Biochemist: Which surface does this antibody Fv cover on its target, a DUF4390 domain-containing protein from Cyanophyceae?

The target sequence: MLNVKFADFFPKLPQTFKQSLVTAIAGLSFLAIAYPASAERREVDIRLLANRDEGFTVMMRKAEILARSAAQRTFDREVLVSNVSVKVTAQNPDLDKAAIILQLRVSRRDWASRPDPKIWATYFPMAKRLIGM

The starting antibody: VH: QVQLQQSGPRLVRPSQTLSLTCAISGDSITSVHYYWSWIRQSPSRGLEWLGRTLSFLIPINKYAVSVESRITVNPDTSRNQFTLQLNSVTPEDTALYYCAREKFPPYTSSYIDYWGQGTLVTVSS VL: QSALTQPASVSGSPGQSITISCTGTSSNIGSSDSVHWYQQHPDKAPKVLLYEVNKRPSGVSSRFSGSKSGNTASLTISGLQAEDQADYHCQSADSSYRKVFGGGTKLTVL

Folding the sequences together gives this model.
């Protein structure tokens, strides 16, 4: 892990905060401050195309699997993410219609304890009618 | 920010094939959030939507009835572009041709949210 | 020829409100909220003004509003300004979900 101090990197980046007092100074390193609000939340948007050979129940099951995979992958690969929101939108391009069928919103802590979309997800069964299935 | 750059011949003889290309930068043709479409405009007919492609794994296309026997829209994922091919043209196909991106949020139908610059194509002997 | 009927021209003075109509049938405008409006200034490509009857994309002034009743959609521009002088096109979808346009309306600001 790189050890980076506030005064050490900026570049950039104004040592004047604290240093605004410090920066600009060459020897420039920068503070590795995670940007908490933006970096802590990750939004993932998944589209699922309607398959005329499958029913809505199968599509909802696929949405659960995709959402679980997306949440797990996000937490595994982005250590600074504390919350993930996975939105699965079903779309029927033949009818030019799309609707959200599942939204999984969960913290890293809650997911680590119970990594199950059935616990944390909101399901939108009205999407069946809205996309013409 | 997305950009659509059109190219292709501006003069086509009757009975030949009109072929135009739209190169996309700032976005991916394989994004499932967008359709990629062609529209044309003429003084006598106004705006006419010709068709679109949704390019993901296998293209999913839809075309206007008036041209569906003559039109093909082809995505080219390796070049991040899509083409219009309109066969057997007549002078009535003379128009300003636009490529476009269609956005399609949940709970809405798609609408055109970005238009290319337009290419005037004349069909004449 | 156009699947949707718009007046060929409308005019208004700065500060007034004007309305542009777009009339289709029960199989397009009458059957869904797939009604979009595009503004086109001379020698430029159109740009989206409203979608789904009355929704405004980011950056479009609240002076532009839309409504639909039966087979007719309407675009209303309040507080008319000189830069509103343009062509306005309505668009809907037919019963097979293919897009269809109106003939366009030229707005003149007096």
């Amino acid at each position: 892990m790189l050890n980076v101090k506030f005064a050490d990197f900026f570049p950039k980046l104004p040592q004047t905060f604290k240093q605004s007092l410090v920066t600009a100074i060459a020897g420039l390193s920068f503070l590795a401050i995670a940007y908490p609000a933006s970096a802590e939340r990750r939004e993932v948007d998944i589209r699922l195309l309607a398959n005329r050979d499958e029913g809505f129940t199968v599509m909802m099951r696929k949405a659960e699997i995709l959402a679980r995979s997306a949440a797990q992958r996000t937490f595994d690969r982005e250590v600074l993410v504390s919350n993930v929101s996975v939105k699965v939108t079903a779309q029927n391009p033949d009818l030019d219609k799309a609707a959200i069928i599942l939204q999984l919103r969960v913290s890293r802590r809650d997911w680590a304890s119970r990594p199950d979309p059935k616990i944390w997800a909101t399901y939108f069964p009205m999407a069946k009618r809205l996309i013409g299935m | 920010q997305v950009q659509l750059q059109q190219s292709g011949p501006r003069l086509v003889r009757p009975s030949q094939t009109l072929s135009l290309t739209c190169a996309i930068s700032g976005d991916s043709i394989t994004s499932v959030h967008y359709y990629w479409s062609w529209i044309r405009q003429s003084p006598s007919r106004g705006l006419e939507w010709l068709g679109r492609t949704l390019s993901f794994l296998i293209p999913i296309n839809k075309y206007a009835v008036s041209v569906e026997s003559r039109i093909t829209v082809n995505p080219d994922t390796s070049r991040n572009q899509f083409t219009l091919q309109l066969n057997s043209v007549t002078p009535e196909d003379t128009a300003l041709y636009y490529c476009a991106r269609e956005k399609f949020p949940p709970y809405t139908s798609s609408y055109i949210d970005y238009w290319g610059q337009g290419t005037l194509v004349t069909v004449s002997s | 020829q156009s699947a949707l009927t718009q007046p060929a021209s409308v005019s208004g003075s700065p500060g007034q409100s004007i309305t542009i109509s777009c009339t289709g049938t029960s199989s397009n405008i009458g059957s869904s909220d797939s009604v979009h409006w595009y503004q086109q200034h001379p020698d430029k490509a159109p740009k989206v003004l409203l979608y789904e009857v009355n929704k405004r994309p980011s950056g479009v002034s609240s002076r532009f509003s839309g409504s639909k009743s039966g087979n007719t959609a309407s675009l209303t521009i309040s507080g008319l300004q000189a830069e509103d002088q343009a062509d306005y096109h309505c668009q809907s979808a037919d019963s097979s979900y293919r897009k269809v346009f109106g003939g366009g309306t030229k707005l003149t600001v007096l």

Structural biologist: It covers a patch of strands, an adjoining loop and a little of a helix. The strands carry target D45, R47 and L49 and flank the loop from P93 to L95, while the helix supplies L130. Numbering is sequential along each chain. All structures and outcomes here are computed, not measured. Each variant is compared with the parent sequence, the best design so far.

Biochemist: How does heavy-chain H33L+Y107D+S110F affect affinity?

Structural biologist: Predicted affinity falls sharply. In the parent, heavy-chain H33 hydrogen-bonds to target R47 and heavy-chain S110 to target D96, while heavy-chain Y107 lies against target A99, I100 and L130. The mutations make two polar side chains nonpolar and put a charge at a hydrophobic patch, but no reliable pose emerges to show which matters.

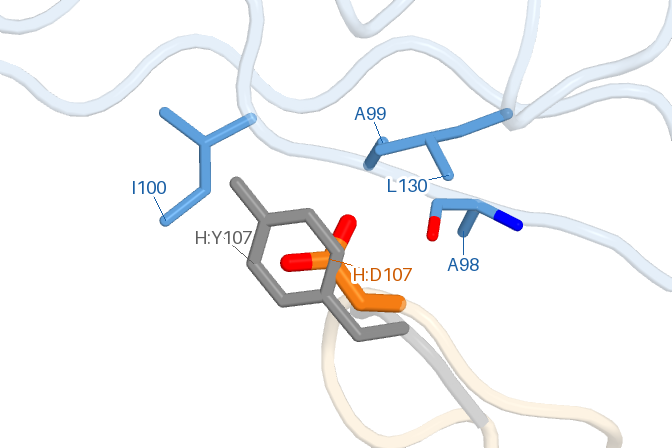
Heavy-chain Y107D overlaid on the parent's pose, with the old side chain gray, the new one orange, and target A98, A99, I100 and L130 blue. These views use one predicted model apiece and draw its polar contacts as dashes; some don't hold up in repeat predictions, and the text doesn't count them.

Biochemist: Any binding benefit from heavy-chain P105D+Y107D?

Structural biologist: None, it's a large predicted liability. Heavy-chain P105 only grazes target R47 and A98, though its ring may stiffen CDR-H3. The variant can't be placed with confidence, but adding two carboxylates while losing the tyrosine ring plausibly suits this largely nonpolar stretch badly.

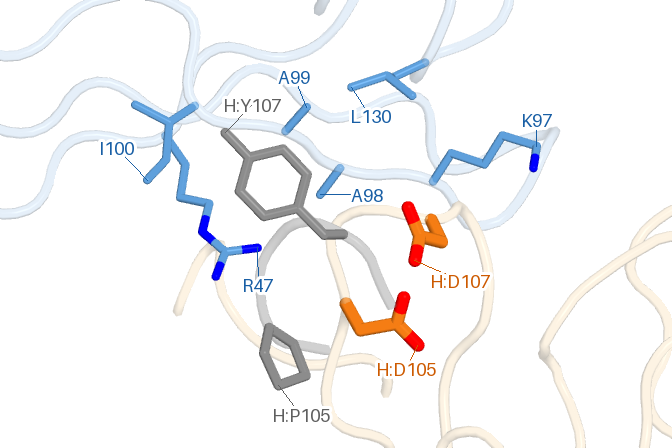
Heavy-chain P105D+Y107D on the parent's pose, near target R47, A98, I100 and L130.

Biochemist: Is heavy-chain R52W + light-chain Y97K likely to strengthen binding?

Structural biologist: No, it's expected to weaken it greatly. Both original residues hold the target loop: heavy-chain R52 hydrogen-bonds to the backbone of target P93, and light-chain Y97 rests on target L95. Tryptophan lacks arginine's flexible reach and lysine offers no ring, so both contacts may suffer, though the new pose is uncertain.

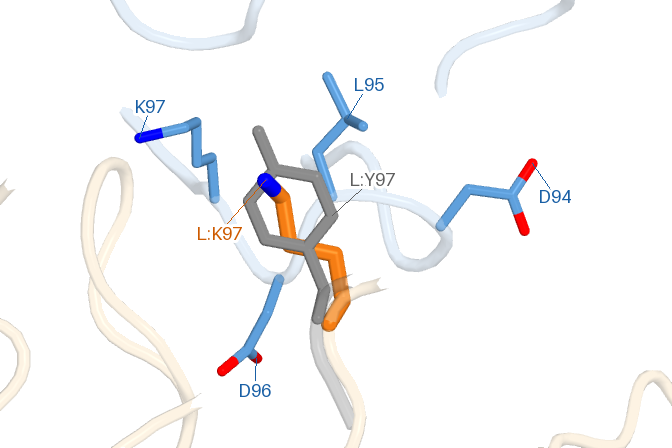
Light-chain Y97K on the parent's pose, beside target D94, L95, D96 and K97.

Biochemist: How does heavy-chain V32G+P105D look for binding?

Structural biologist: Poor; modelled binding deteriorates badly, leaving no dependable pose. Heavy-chain V32 leans on target R47, and its backbone hydrogen-bonds to target Q91. Glycine removes that side chain, and replacing the proline could loosen a second antibody loop near the same arginine.

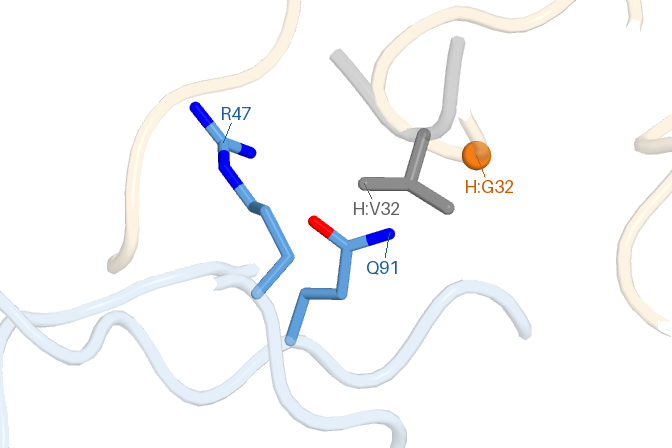
Heavy-chain V32G on the parent's pose, with target R47 and Q91.

Biochemist: Is heavy-chain V32Y+F104H + light-chain Y97I worth pursuing?

Structural biologist: No, it's predicted to bind far worse. Heavy-chain F104 sits against target Q91 and A98, with a backbone hydrogen bond to target R47. Histidine is smaller and more polar, while the other mutations add bulk beside target R47 and remove the ring from target L95. Without a trustworthy pose, the cause stays open.

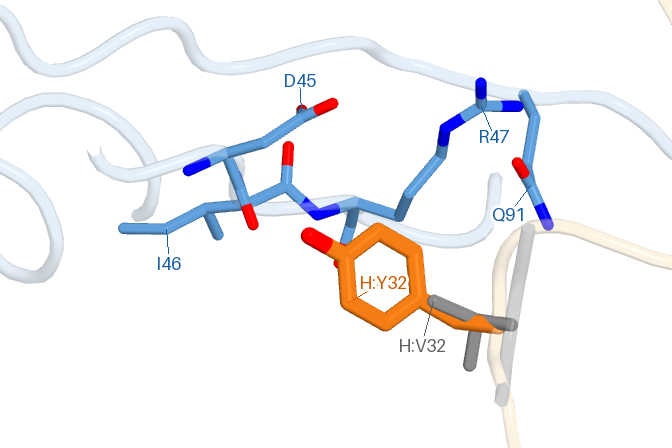
Heavy-chain V32Y on the parent's pose, near target D45, I46, R47 and Q91.

Biochemist: Is heavy-chain V32G alone going to bind the target worse?

Structural biologist: Yes, much worse by prediction, with no settled pose. With its present neighbours, the valine appears important, perhaps for covering target R47 or for restraining CDR-H1.

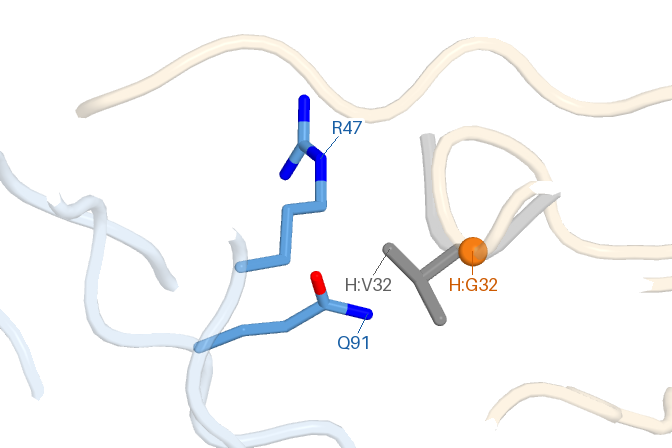
Heavy-chain V32G beside target R47 and Q91.

Biochemist: What does heavy-chain P105A+Y107L + light-chain Y97N do to affinity?

Structural biologist: Computed affinity drops steeply. Heavy-chain Y107 pairs its backbone with that of target A98, and its hydroxyl bonds to the backbone of target I100. Leucine is hydrophobic but has neither hydroxyl nor ring. The proline's rigidity and the aromatic cover on target L95 go too, and the pose is unresolved, so I can't single out one mutation.

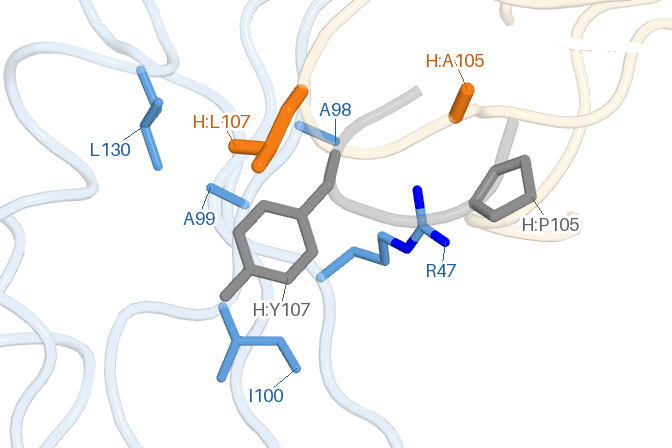
Heavy-chain P105A+Y107L on the parent's pose, with target R47, A98, A99, I100 and L130.

Biochemist: Any binding benefit from light-chain A93L?

Structural biologist: Yes, a predicted benefit. This CDR-L3 alanine makes no steady contact, whereas leucine reaches target D96 and packs against it. Leucine can't pair with the charge, so the gain probably comes from filling space beside it. This variant becomes the parent sequence.

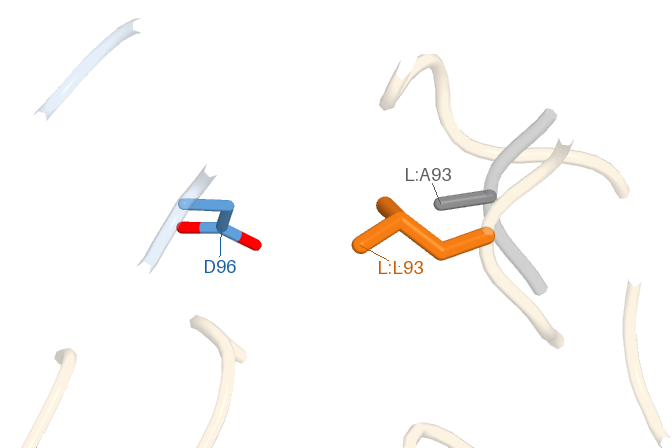
Light-chain A93L next to target D96.

Biochemist: Is heavy-chain P106L + light-chain Y97F likely to strengthen binding?

Structural biologist: No, the prediction is much weaker binding and an unreliable pose. Heavy-chain P106 nestles against target T89 and I100, and leucine may fit less well or let CDR-H3 relax. Phenylalanine keeps a ring available for target L95, but losing the hydroxyl could also contribute.

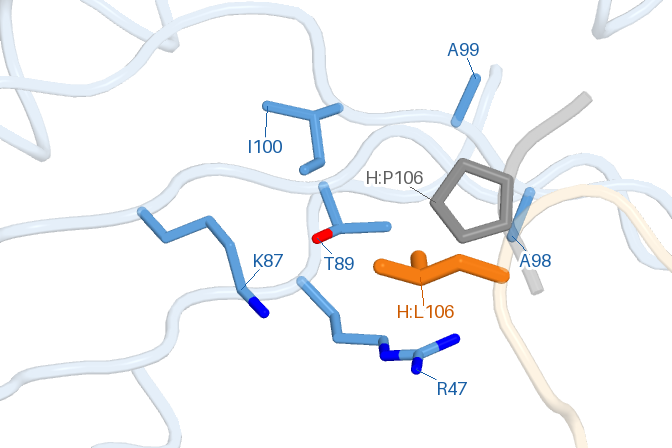
Heavy-chain P106L among target K87, T89, A99 and I100.

Biochemist: How does heavy-chain P106N look by itself?

Structural biologist: Poor; predicted binding deteriorates severely. No clear pose emerges, but this isolates the proline. I infer that its compact nonpolar ring, its backbone constraint or both suit target T89 and I100 in a way that flexible, polar asparagine doesn't.

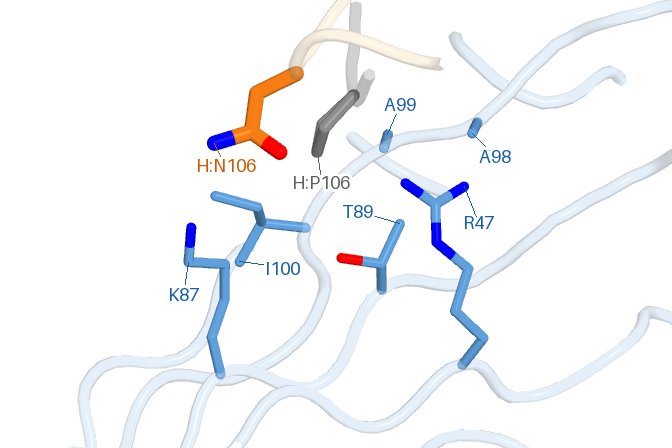
Heavy-chain P106N among target K87, T89, A99 and I100.

Biochemist: Is heavy-chain Y35L+F104Y+S109R worth pursuing?

Structural biologist: No, it's expected to bind much worse. Heavy-chain Y35 lies against target P93, and heavy-chain S109 just brushes target D96. Arginine might attract that aspartate, but it is bulky, and the other mutations remove a ring from target P93 and add a hydroxyl near target Q91 and A98. The pose is too uncertain to separate these effects.

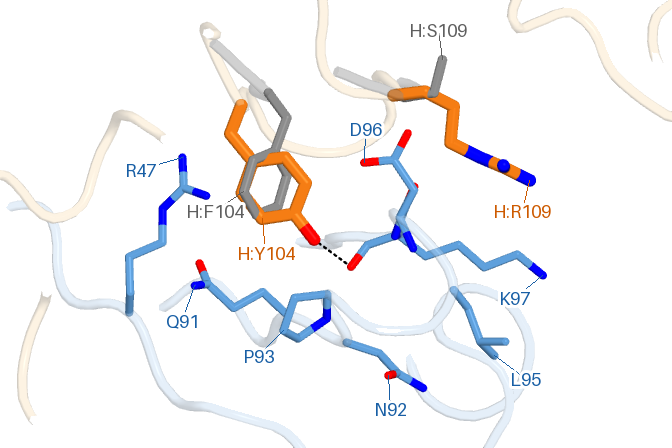
Heavy-chain F104Y+S109R near target R47, Q91, P93 and D96.

Biochemist: Is heavy-chain L54F+F104Q going to bind the target worse?

Structural biologist: No, it's predicted to bind far better. Heavy-chain F54 keeps leucine's contacts with target L49 and P93, offering them a broader nonpolar face. Heavy-chain Q104 retains the backbone bond to target R47, packs against target K97 and A98 instead of Q91 and A98, and adds hydrogen bonds to the backbone and side chain of target D96, which a phenyl ring can't make. Heavy-chain H33 loses its hold on target R47. Either mutation could drive the gain, and both enter the parent sequence.

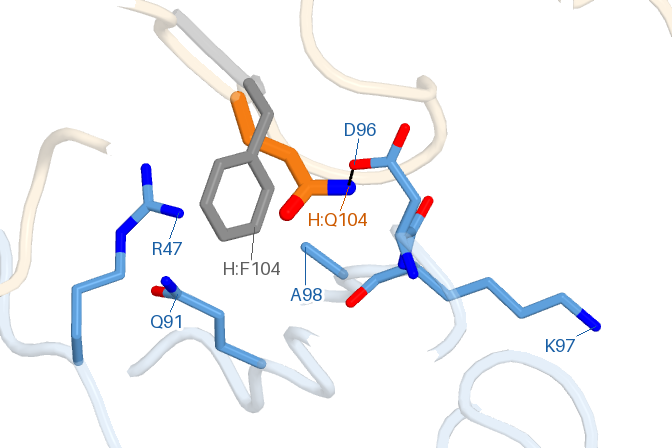
Heavy-chain F104Q with target R47, Q91, D96, K97 and A98.

Biochemist: What is the effect of heavy-chain V32G+H33R+F56Q on affinity?

Structural biologist: Predicted affinity increases. Heavy-chain F56 has no stable contact, but glutamine there hydrogen-bonds to the backbone of target R47. The glycine only skims target R47 and Q91, and the arginine trades histidine's packing on target D45 for glancing contact with D45 and R47. Heavy-chain I60 gains contact with target L49, while heavy-chain E102 comes close to the like charge of target D96. The new contacts or the changed parent may explain why losing the valine is now tolerated. All three mutations carry forward.

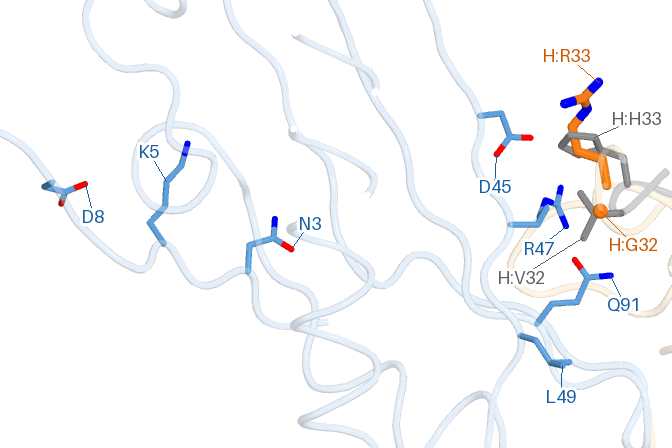
Heavy-chain V32G+H33R near target D45, R47, L49 and Q91.

Biochemist: Any binding benefit from light-chain K99R?

Structural biologist: No appreciable benefit or harm is predicted. The lysine hardly reaches target D96, whereas arginine forms a salt bridge with it, and heavy-chain E102 no longer sits close to that aspartate. Both look favorable, so the contacts don't explain the result. The parent sequence keeps its lysine.

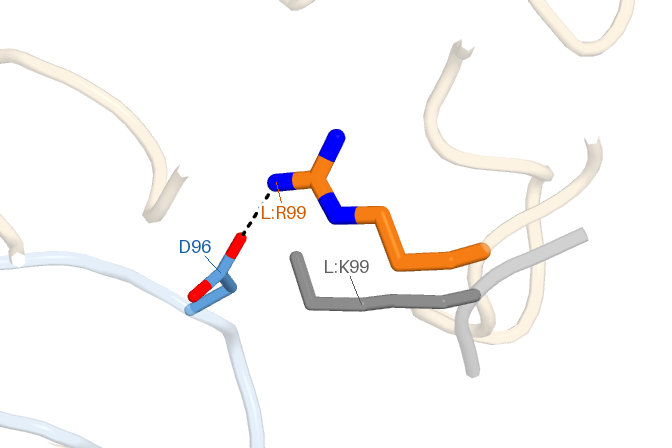
Light-chain K99R beside target D96.

Biochemist: Is heavy-chain P106R + light-chain L93Y+Y97F likely to strengthen binding?

Structural biologist: No, modelled binding weakens greatly. Heavy-chain R106 still contacts target T89 and I100, adding a hydrogen bond to T89 and a salt bridge to target D45, but it approaches positively charged target K87. Light-chain Y93 loses leucine's contact with target D96, while light-chain F97 stays on target L95. Repulsion, lost packing and lost proline rigidity may outweigh the new bonds.

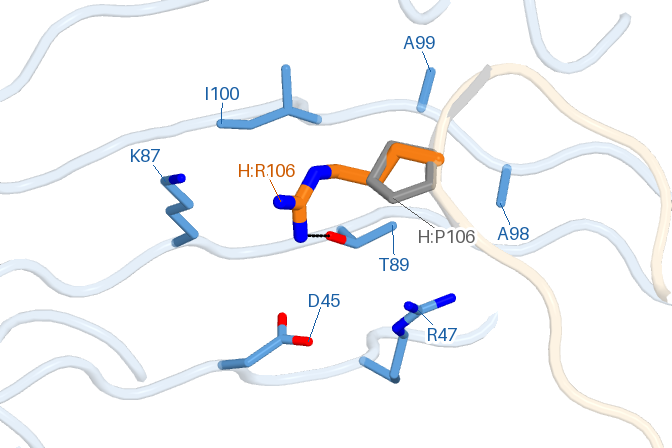
Heavy-chain P106R with target D45, K87, T89 and I100.

Biochemist: How does heavy-chain R52Q+P106L + light-chain Y97R look?

Structural biologist: Poor; computed binding is far weaker, with no credible pose. In this parent, heavy-chain R52 both bonds to the backbone of target P93 and forms a salt bridge with target D96, which neutral glutamine can't reproduce. The variant also gives up the proline and puts a charge by target L95, so several losses may combine.

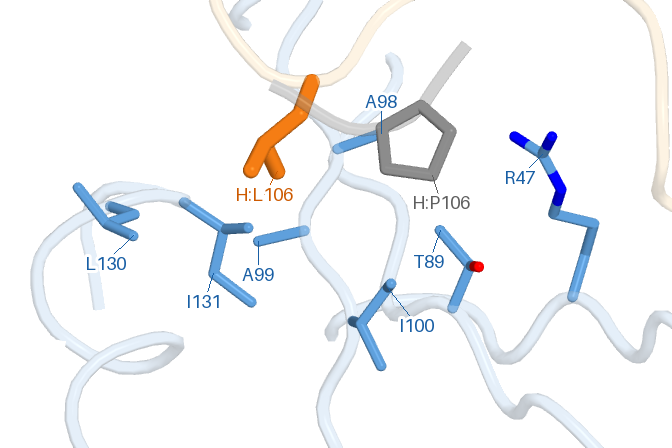
Heavy-chain P106L on the parent's pose, near target T89, A99, I100 and L130.

Biochemist: Which design ranks highest overall?

Structural biologist: The one carrying heavy-chain V32G+H33R+L54F+F56Q+F104Q + light-chain A93L. It is predicted to bind far better than the starting antibody, with a confidently modelled interface.

Its sequence: VH: QVQLQQSGPRLVRPSQTLSLTCAISGDSITSGRYYWSWIRQSPSRGLEWLGRTFSQLIPINKYAVSVESRITVNPDTSRNQFTLQLNSVTPEDTALYYCAREKQPPYTSSYIDYWGQGTLVTVSS VL: QSALTQPASVSGSPGQSITISCTGTSSNIGSSDSVHWYQQHPDKAPKVLLYEVNKRPSGVSSRFSGSKSGNTASLTISGLQAEDQADYHCQSLDSSYRKVFGGGTKLTVL

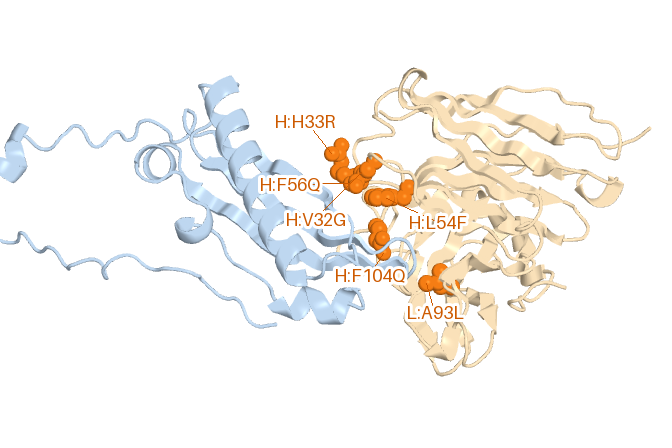
The final complex, with the target pale blue, the antibody pale orange and the side chains that differ from the start as orange spheres.

Biochemist: So what does this target want from a binder?

Structural biologist: The predictions favor a CDR-H3 lying along target A98 to I100, with proline at heavy-chain 106 and tyrosine at 107, although the tyrosine is only ever changed alongside other residues. Target L49, P93 and L95 appear to suit aromatic or nonpolar partners, here heavy-chain Y35, F54 and I60 and light-chain Y97.

Around target D96, they favor leucine at light-chain 93 and polar partners at heavy-chain R52, Q104 and S110. Heavy-chain Q56 adds an amide for the backbone of target R47, though both glutamines and heavy-chain F54 earn their places only in combinations.

They argue against replacing that proline, or combining mutations that strip the tyrosine rings or put charge on the nonpolar patches. Glycine at heavy-chain 32 depends on its surroundings, and an extra salt bridge is not enough reason to expect tighter binding.